# Mutating a minibinder against an adenine-specific DNA methyltransferase

The target is a site-specific DNA-methyltransferase (adenine-specific).

Target sequence: MRYPGGKGGAGVYQTIINNIPPHDTYIETHLGGGNILERKRPAARSIGIDIDREVIQAWQQLDVDGLELHCGDSVAWLEGHAFTGREFVYVDPPYVMDSRRGGKLYRHEYDDADHVRLLDVLAGLPCAVMVSGYDSPIYASSPLATWRTIEFNAMTRGGIAIERLWMNYPEPDALHDLRYLGSNFRERERIKRKKARWQAKLAKLDPLERAAIMECLRELEAAE

Starting binder: RPRFMRPEEYDPDDDEDYEILLDQYLNFVHAIEHGEKFDYFTREEMIEKARELFRILARRPPR

Computed backbone of the complex, before any changes:
Amino acid sequence: MRYPGGKGGAGVYQTIINNIPPHDTYIETHLGGGNILERKRPAARSIGIDIDREVIQAWQQLDVDGLELHCGDSVAWLEGHAFTGREFVYVDPPYVMDSRRGGKLYRHEYDDADHVRLLDVLAGLPCAVMVSGYDSPIYASSPLATWRTIEFNAMTRGGIAIERLWMNYPEPDALHDLRYLGSNFRERERIKRKKARWQAKLAKLDPLERAAIMECLRELEAAE
Amino acid sequence: RPRFMRPEEYDPDDDEDYEILLDQYLNFVHAIEHGEKFDYFTREEMIEKARELFRILARRPPR
Repeated sequence: MRYPGGKGGAGVYQTIINNIPPHDTYIETHLGGGNILERKRPAARSIGIDIDREVIQAWQQLDVDGLELHCGDSVAWLEGHAFTGREFVYVDPPYVMDSRRGGKLYRHEYDDADHVRLLDVLAGLPCAVMVSGYDSPIYASSPLATWRTIEFNAMTRGGIAIERLWMNYPEPDALHDLRYLGSNFRERERIKRKKARWQAKLAKLDPLERAAIMECLRELEAAE
Repeated sequence: RPRFMRPEEYDPDDDEDYEILLDQYLNFVHAIEHGEKFDYFTREEMIEKARELFRILARRPPR
């Protein structure tokens, strides 16, 4: 039995990225610090949405290639967008009733109705959608209740919490970004070192010999 | 609001708990060594968490 999200936890962004299928347009609906946008292999087109103008202005100053920024309500933006079906939408909304305001940068919070409105829109999208959050009755009673989920451990200021991902697509057989493969830190390091060893071996080959090896690898992919 | 368990509440002699703590520790050490940022932690907080995790992991008896 596969146990894709249990207590075998990993780094937060690595776990999220390891569940992202190929896409040509990336949409992050609650951009904030943009940890996934920043670390994920860029899509041809990226769209960041945040209601906080200061967040958008900070991102504008970075002048990131291929990034379109929108200041406004993410639900309204999603309702007005003409989806092709080849998008990937990542949603990390504010905590329900968590008004700690981890700093003055989080001036907007979601109440129960905001979450219901968001989840209803997401359930109707014609593309791959991932929502990150924590277990709650609002999500359990929403259309997302039938979505695939995984859980993983994440360190917070208060301790180790279980984060959950809701995904409206089956476990992908291809990933957009292969740099973080592995179900935990040690496995990721093992795979990374294996890749580095192969890269070093291939770099020493005569270019034609290397091309022949690459043809072998393509044949193996075709046989699968 | 997320529920959490403090690292001290884990049992380092239990294999599952040990692996959870170890994975968190290794991720934090790697991030510190490479200057990676976690938006919800300052660098000093990351170091404090890594030290806390190490102390708990060190209580595990030799296997």

All structures and outcomes here were computed, not measured, and may not reflect real binding.

## Round 1

P2M and E45Q changed a binder loop proline that packed on target Y134 and a helix 2 glutamate paired with target R157. Following these mutations, predicted binding was sharply reduced, and the parent stayed. The variant could not be placed reliably. Neutral glutamine cannot form the salt bridge, though either mutation could have been responsible.

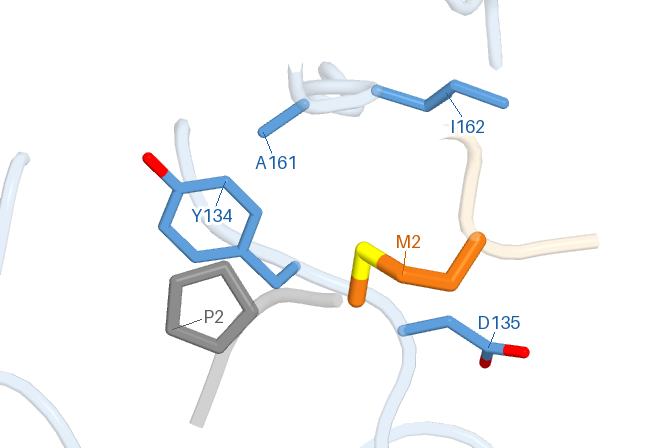
P2M on the parent's pose near target Y134, with the old side chain gray, the new one orange and target residues blue. Throughout, dashed lines are the polar contacts of just the one model drawn; the text follows the consensus of the predictions, so the two can differ.

## Round 2

R6M, L22A and D23Y were combined. Binder R6 grazed target G158 and G159, L22 grazed target R186, and D23 in helix 1 packed on target N184 while hydrogen-bonding to the F185 backbone. The variant showed a large loss in predicted affinity and was dropped. No dependable complex emerged; tyrosine may have been too bulky to replace aspartate.

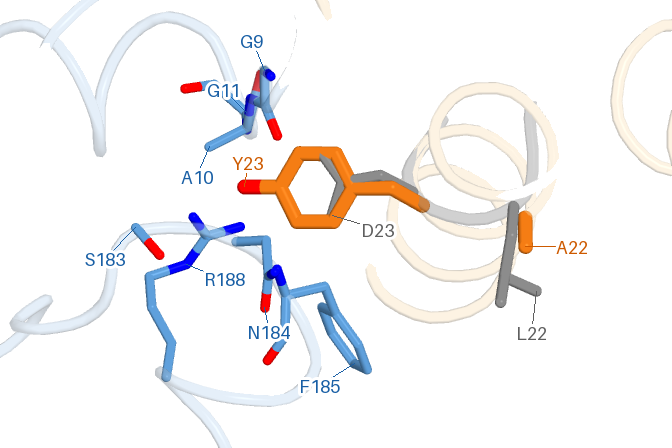
D23Y and L22A on the parent's pose, near target N184 and F185.

## Round 3

M5I and Y40W altered binder loop residues whose backbones hydrogen-bonded to target I160 and R157, respectively. The pair was predicted to be strongly affinity-lowering and was discarded. Its placement was uncertain. Backbone bonds do not require a particular side chain, so those contacts alone did not explain the result.

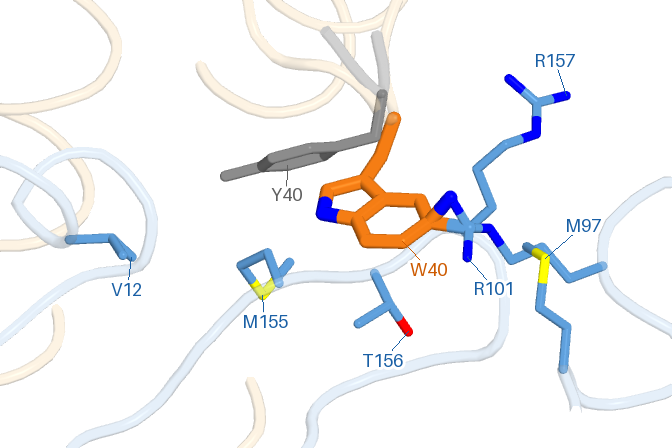
Y40W with target M155, T156 and R157.

## Round 4

E16Q and I20V lay in binder helix 1, where E16 had no steady contact and I20 packed on target N153 and I160. Predicted binding was essentially unaltered, and the parent remained. Q16 stayed uninvolved, while the shorter valine touched only I160, suggesting that the N153 contact was dispensable.

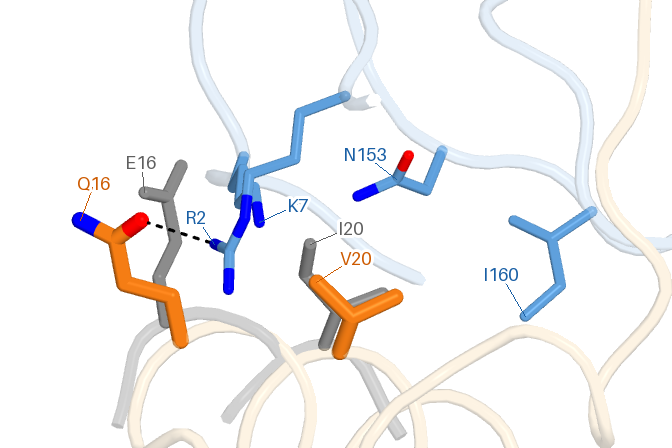
I20V and E16Q with target N153 and I160.

## Round 5

M5H and D23E revisited the binder residues bonded to the backbones of target I160 and F185. Modelled affinity fell steeply, so neither was kept. No convincing pose resulted. Glutamate preserves aspartate's charge but reaches farther, so length may have mattered, although M5H could equally have been the cause.

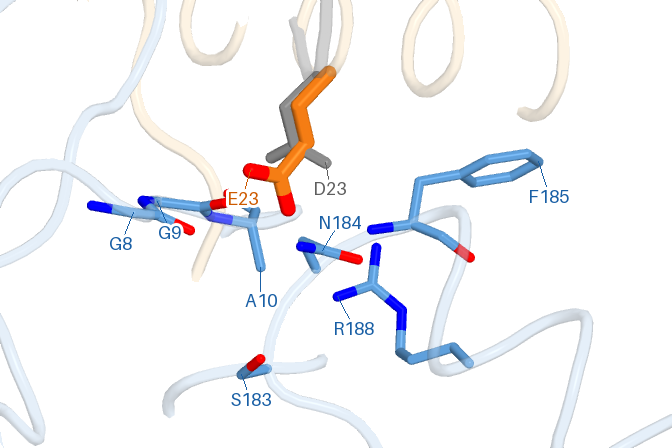
D23E on the parent's pose, near target N184 and F185.

## Round 6

D23P, K49P and L53F affected both binder helices. D23 contacted target N184 and F185, K49 hydrogen-bonded to the target R157 backbone, and both K49 and L53 packed on target M155. The combination was expected to lower affinity severely and was rejected. Its binding mode was unresolved. Proline lacks the amide hydrogen that helices rely on, so both may have been distorted.

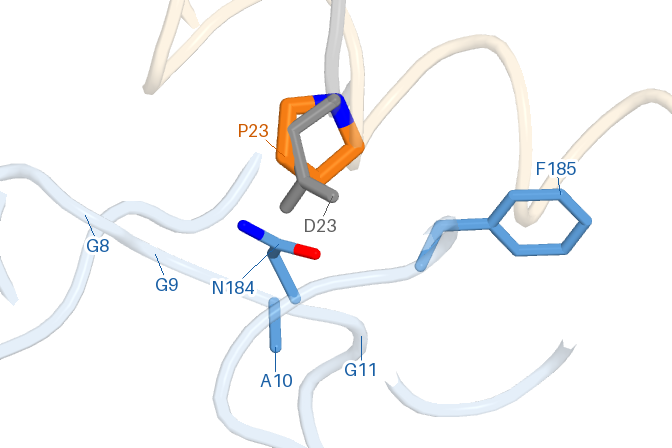
D23P on the parent's pose, near target N184 and F185.

## Round 7

F4L and R6Q changed the binder's N-terminal loop. F4 packed on target G158, G159 and A161, and R6 brushed the two glycines. Afterwards, predicted binding was about the same, and the parent stood. L4 lost G159, Q6 hydrogen-bonded to the G158 backbone, and binder Y40 gained packing. An aromatic ring seemed unnecessary at position 4.

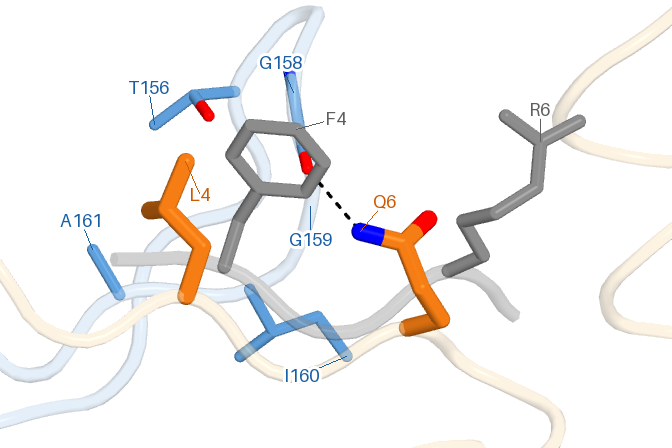
F4L and R6Q with target G158, G159 and A161.

## Round 8

F4Q and P7L replaced the same phenylalanine and a binder loop proline resting on target M155. The variant showed a gain in predicted affinity and became the parent. Q4 hydrogen-bonded to target T156 while still packing on G158 and A161, and L7 spread across target M155, G159 and I160. An amide plausibly suited the threonine, and leucine the hydrophobic surface, but their contributions were not separated.

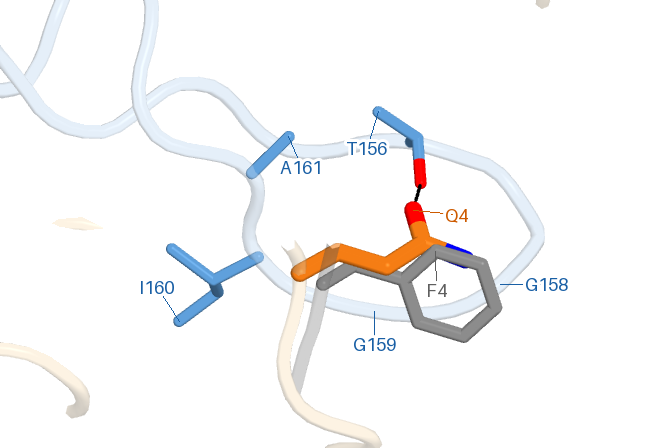
F4Q with target T156, G158 and A161.

## Round 9

F28V shortened a binder helix 1 residue packed on target M155, and Y40E changed the loop residue whose backbone bonded to target R157. The pair was predicted to be roughly affinity-preserving and was not adopted. V28 lost its contact, while E40 kept the backbone bond and added a salt bridge to R157. These effects may have cancelled, or both been small.

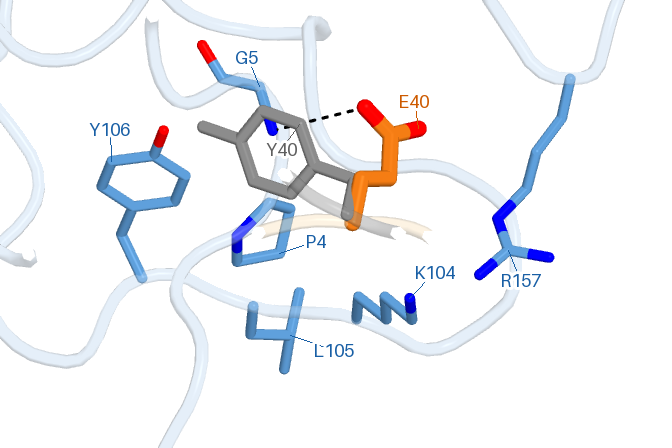
Y40E with target R157.

## Round 10

I20L, F28L and E36Y came together. In this parent, binder I20 only grazed target N153 and I160, F28 packed on target M155, and loop residue E36 hydrogen-bonded to target Y13. Predicted binding was reduced, and the parent was retained. L20 packed more fully, but L28 left M155 and Y36 had no steady partner. Binder K37 and F41 also lost contacts, and together the losses probably outweighed the new packing.

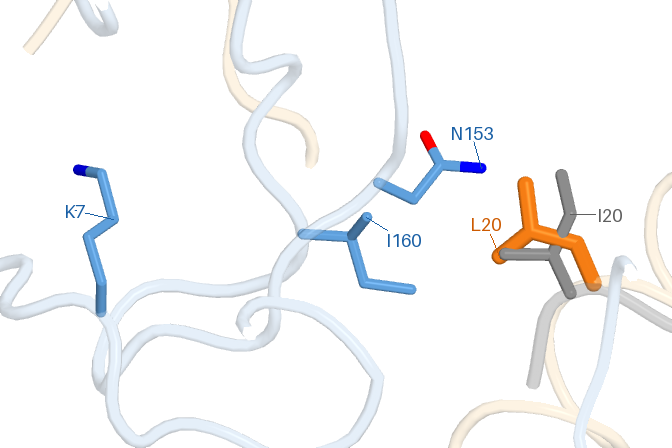
I20L with target N153 and I160.

## Round 11

F38D and Y40E lay in the loop between the binder's helices. F38 had no steady contact, and Y40 made its backbone bond to target R157. Modelled affinity rose, and both mutations were carried forward. D38 lightly touched target G8, G9 and A10, while E40 kept the backbone bond without a salt bridge. Replacing aromatics with acids may have suited this loop, but the contacts explained little.

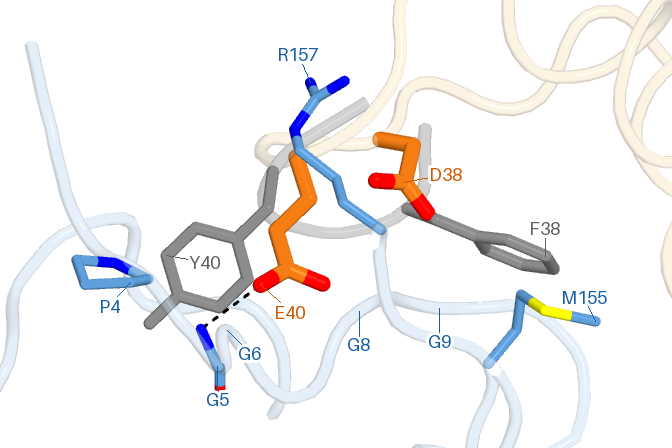
Y40E and F38D with target G8, G9 and R157.

## Round 12

I20L, F28Q and D39E changed binder residues that respectively packed on target N153 and I160, packed on M155, and hydrogen-bonded to N35. The set was predicted to be strongly affinity-lowering and was set aside. L20 and E39 preserved their contacts, while Q28 merely brushed target A10 and M155. That seemed insufficient to explain the drop, since V28 had lost M155 in a tolerated variant.

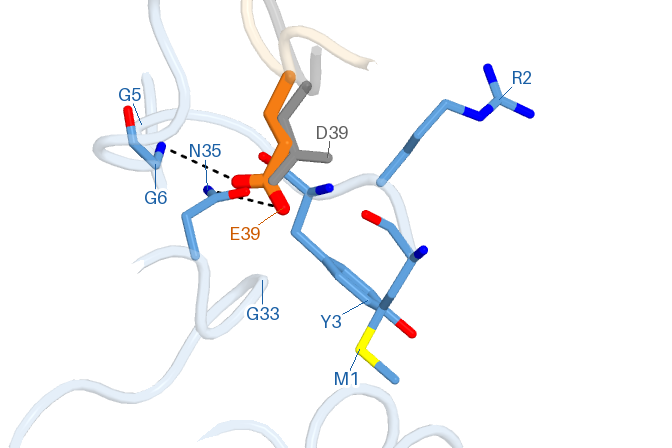
D39E with target G5, G6 and N35.

## Round 13

N27Q lengthened a binder helix 1 residue that packed on target A10 and F185 and hydrogen-bonded to R188. E40V changed the loop residue bonded to target R157. Following both, predicted binding was greatly reduced, leaving the parent in place. Both positions kept their contacts, and Q27 added a bond to the target G11 backbone. However, binder E36 and K37 lost their bonds to target Y13 and R39, suggesting a shifted loop.

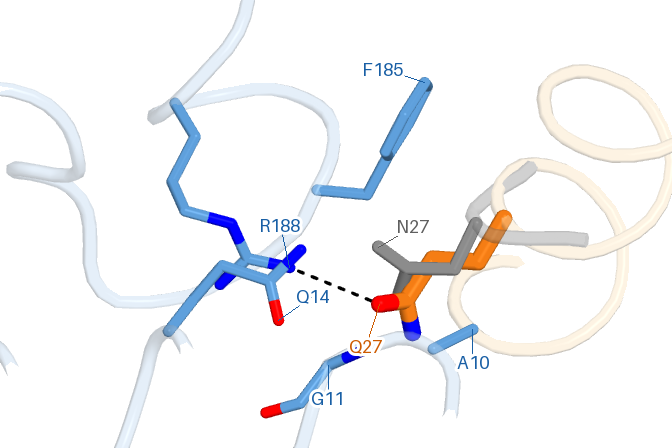
N27Q with target A10, G11, F185 and R188.

## Round 14

D39P, L53A and P61R were combined. Binder D39 hydrogen-bonded to target N35, L53 packed on target M155, and P61 had no steady contact. Predicted affinity increased, making this the parent. P39 traded N35 for a backbone-to-backbone bond with target G5 and packing on G5 and G8. Neither A53 nor R61 engaged the target. Proline may have stiffened the loop against these glycines, though it was not tested alone.

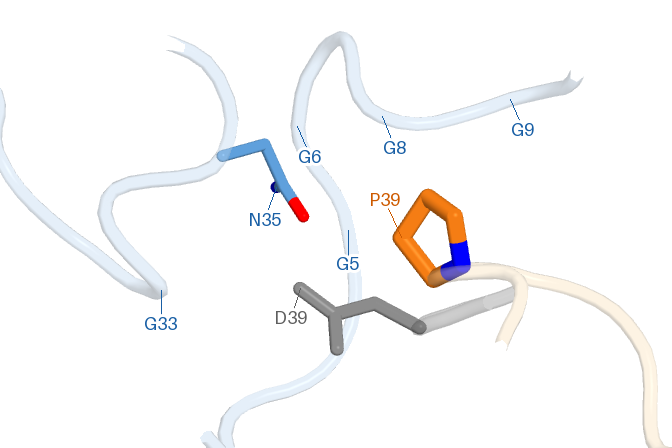
D39P with target G5, G8 and N35.

## Round 15

E19K, I20A and L22F all lay in binder helix 1. E19 formed a salt bridge with target R186, I20 packed on target N153 and I160, and L22 grazed R186. The trio was expected to lower affinity and was not kept. K19 lost the bridge and A20 only brushed N153. F22 packed on R186, but binder L26 no longer did. Charge reversal beside an arginine and reduced packing were plausible causes.

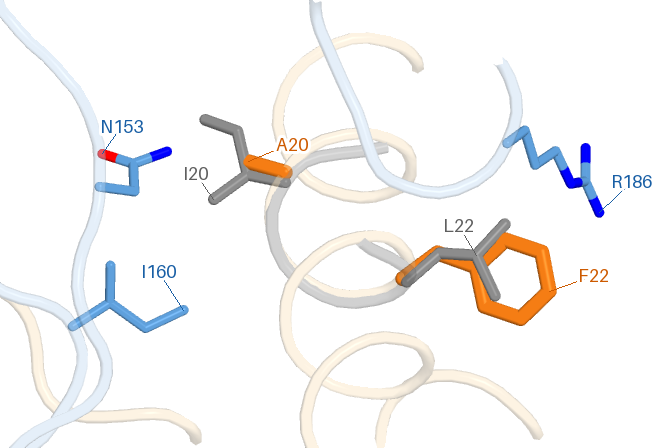
I20A and L22F with target N153, I160 and R186.

## What the predictions favor

The best design came from round 14. It carried F4Q, P7L, F38D, D39P, Y40E, L53A and P61R, and was predicted to bind far better than the starting binder.

Final binder: RPRQMRLEEYDPDDDEDYEILLDQYLNFVHAIEHGEKDPEFTREEMIEKAREAFRILARRRPR

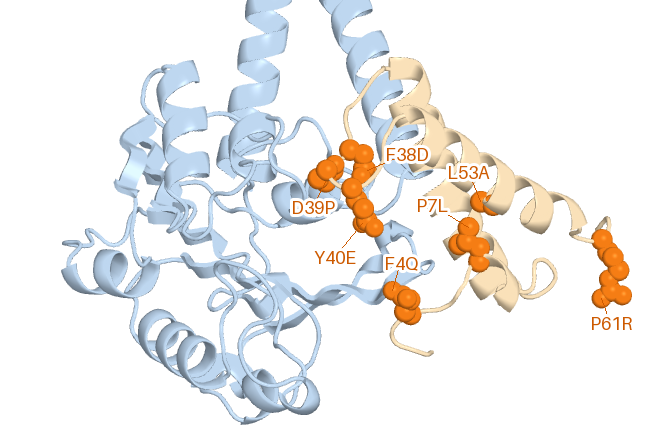
The final complex, with the target pale blue, the binder pale orange and mutated side chains as orange spheres.

Along target residues 153–162, the predictions favored backbone pairing through binder R3 and M5, an amide at position 4 for target T156, and hydrophobic packing from L7, Y10, I20, F28 and F41. Binder Q24 and K49 hydrogen-bonded to the target backbone, and E45 supplied an acid for target R157.

Around target residues 184–188, they favored keeping acidic E19, the short polar D23 and N27, and packing from L26 and H30. In the binder's central loop, they favored E36 for target Y13 and acids flanking a proline at 39, which lay against the target's glycines.

Changes to avoid, all tested only in combination, included replacing binder M5 or D23, lengthening N27, removing the acids at 19, 36 or 45, shrinking I20 to alanine, and putting proline inside the helices.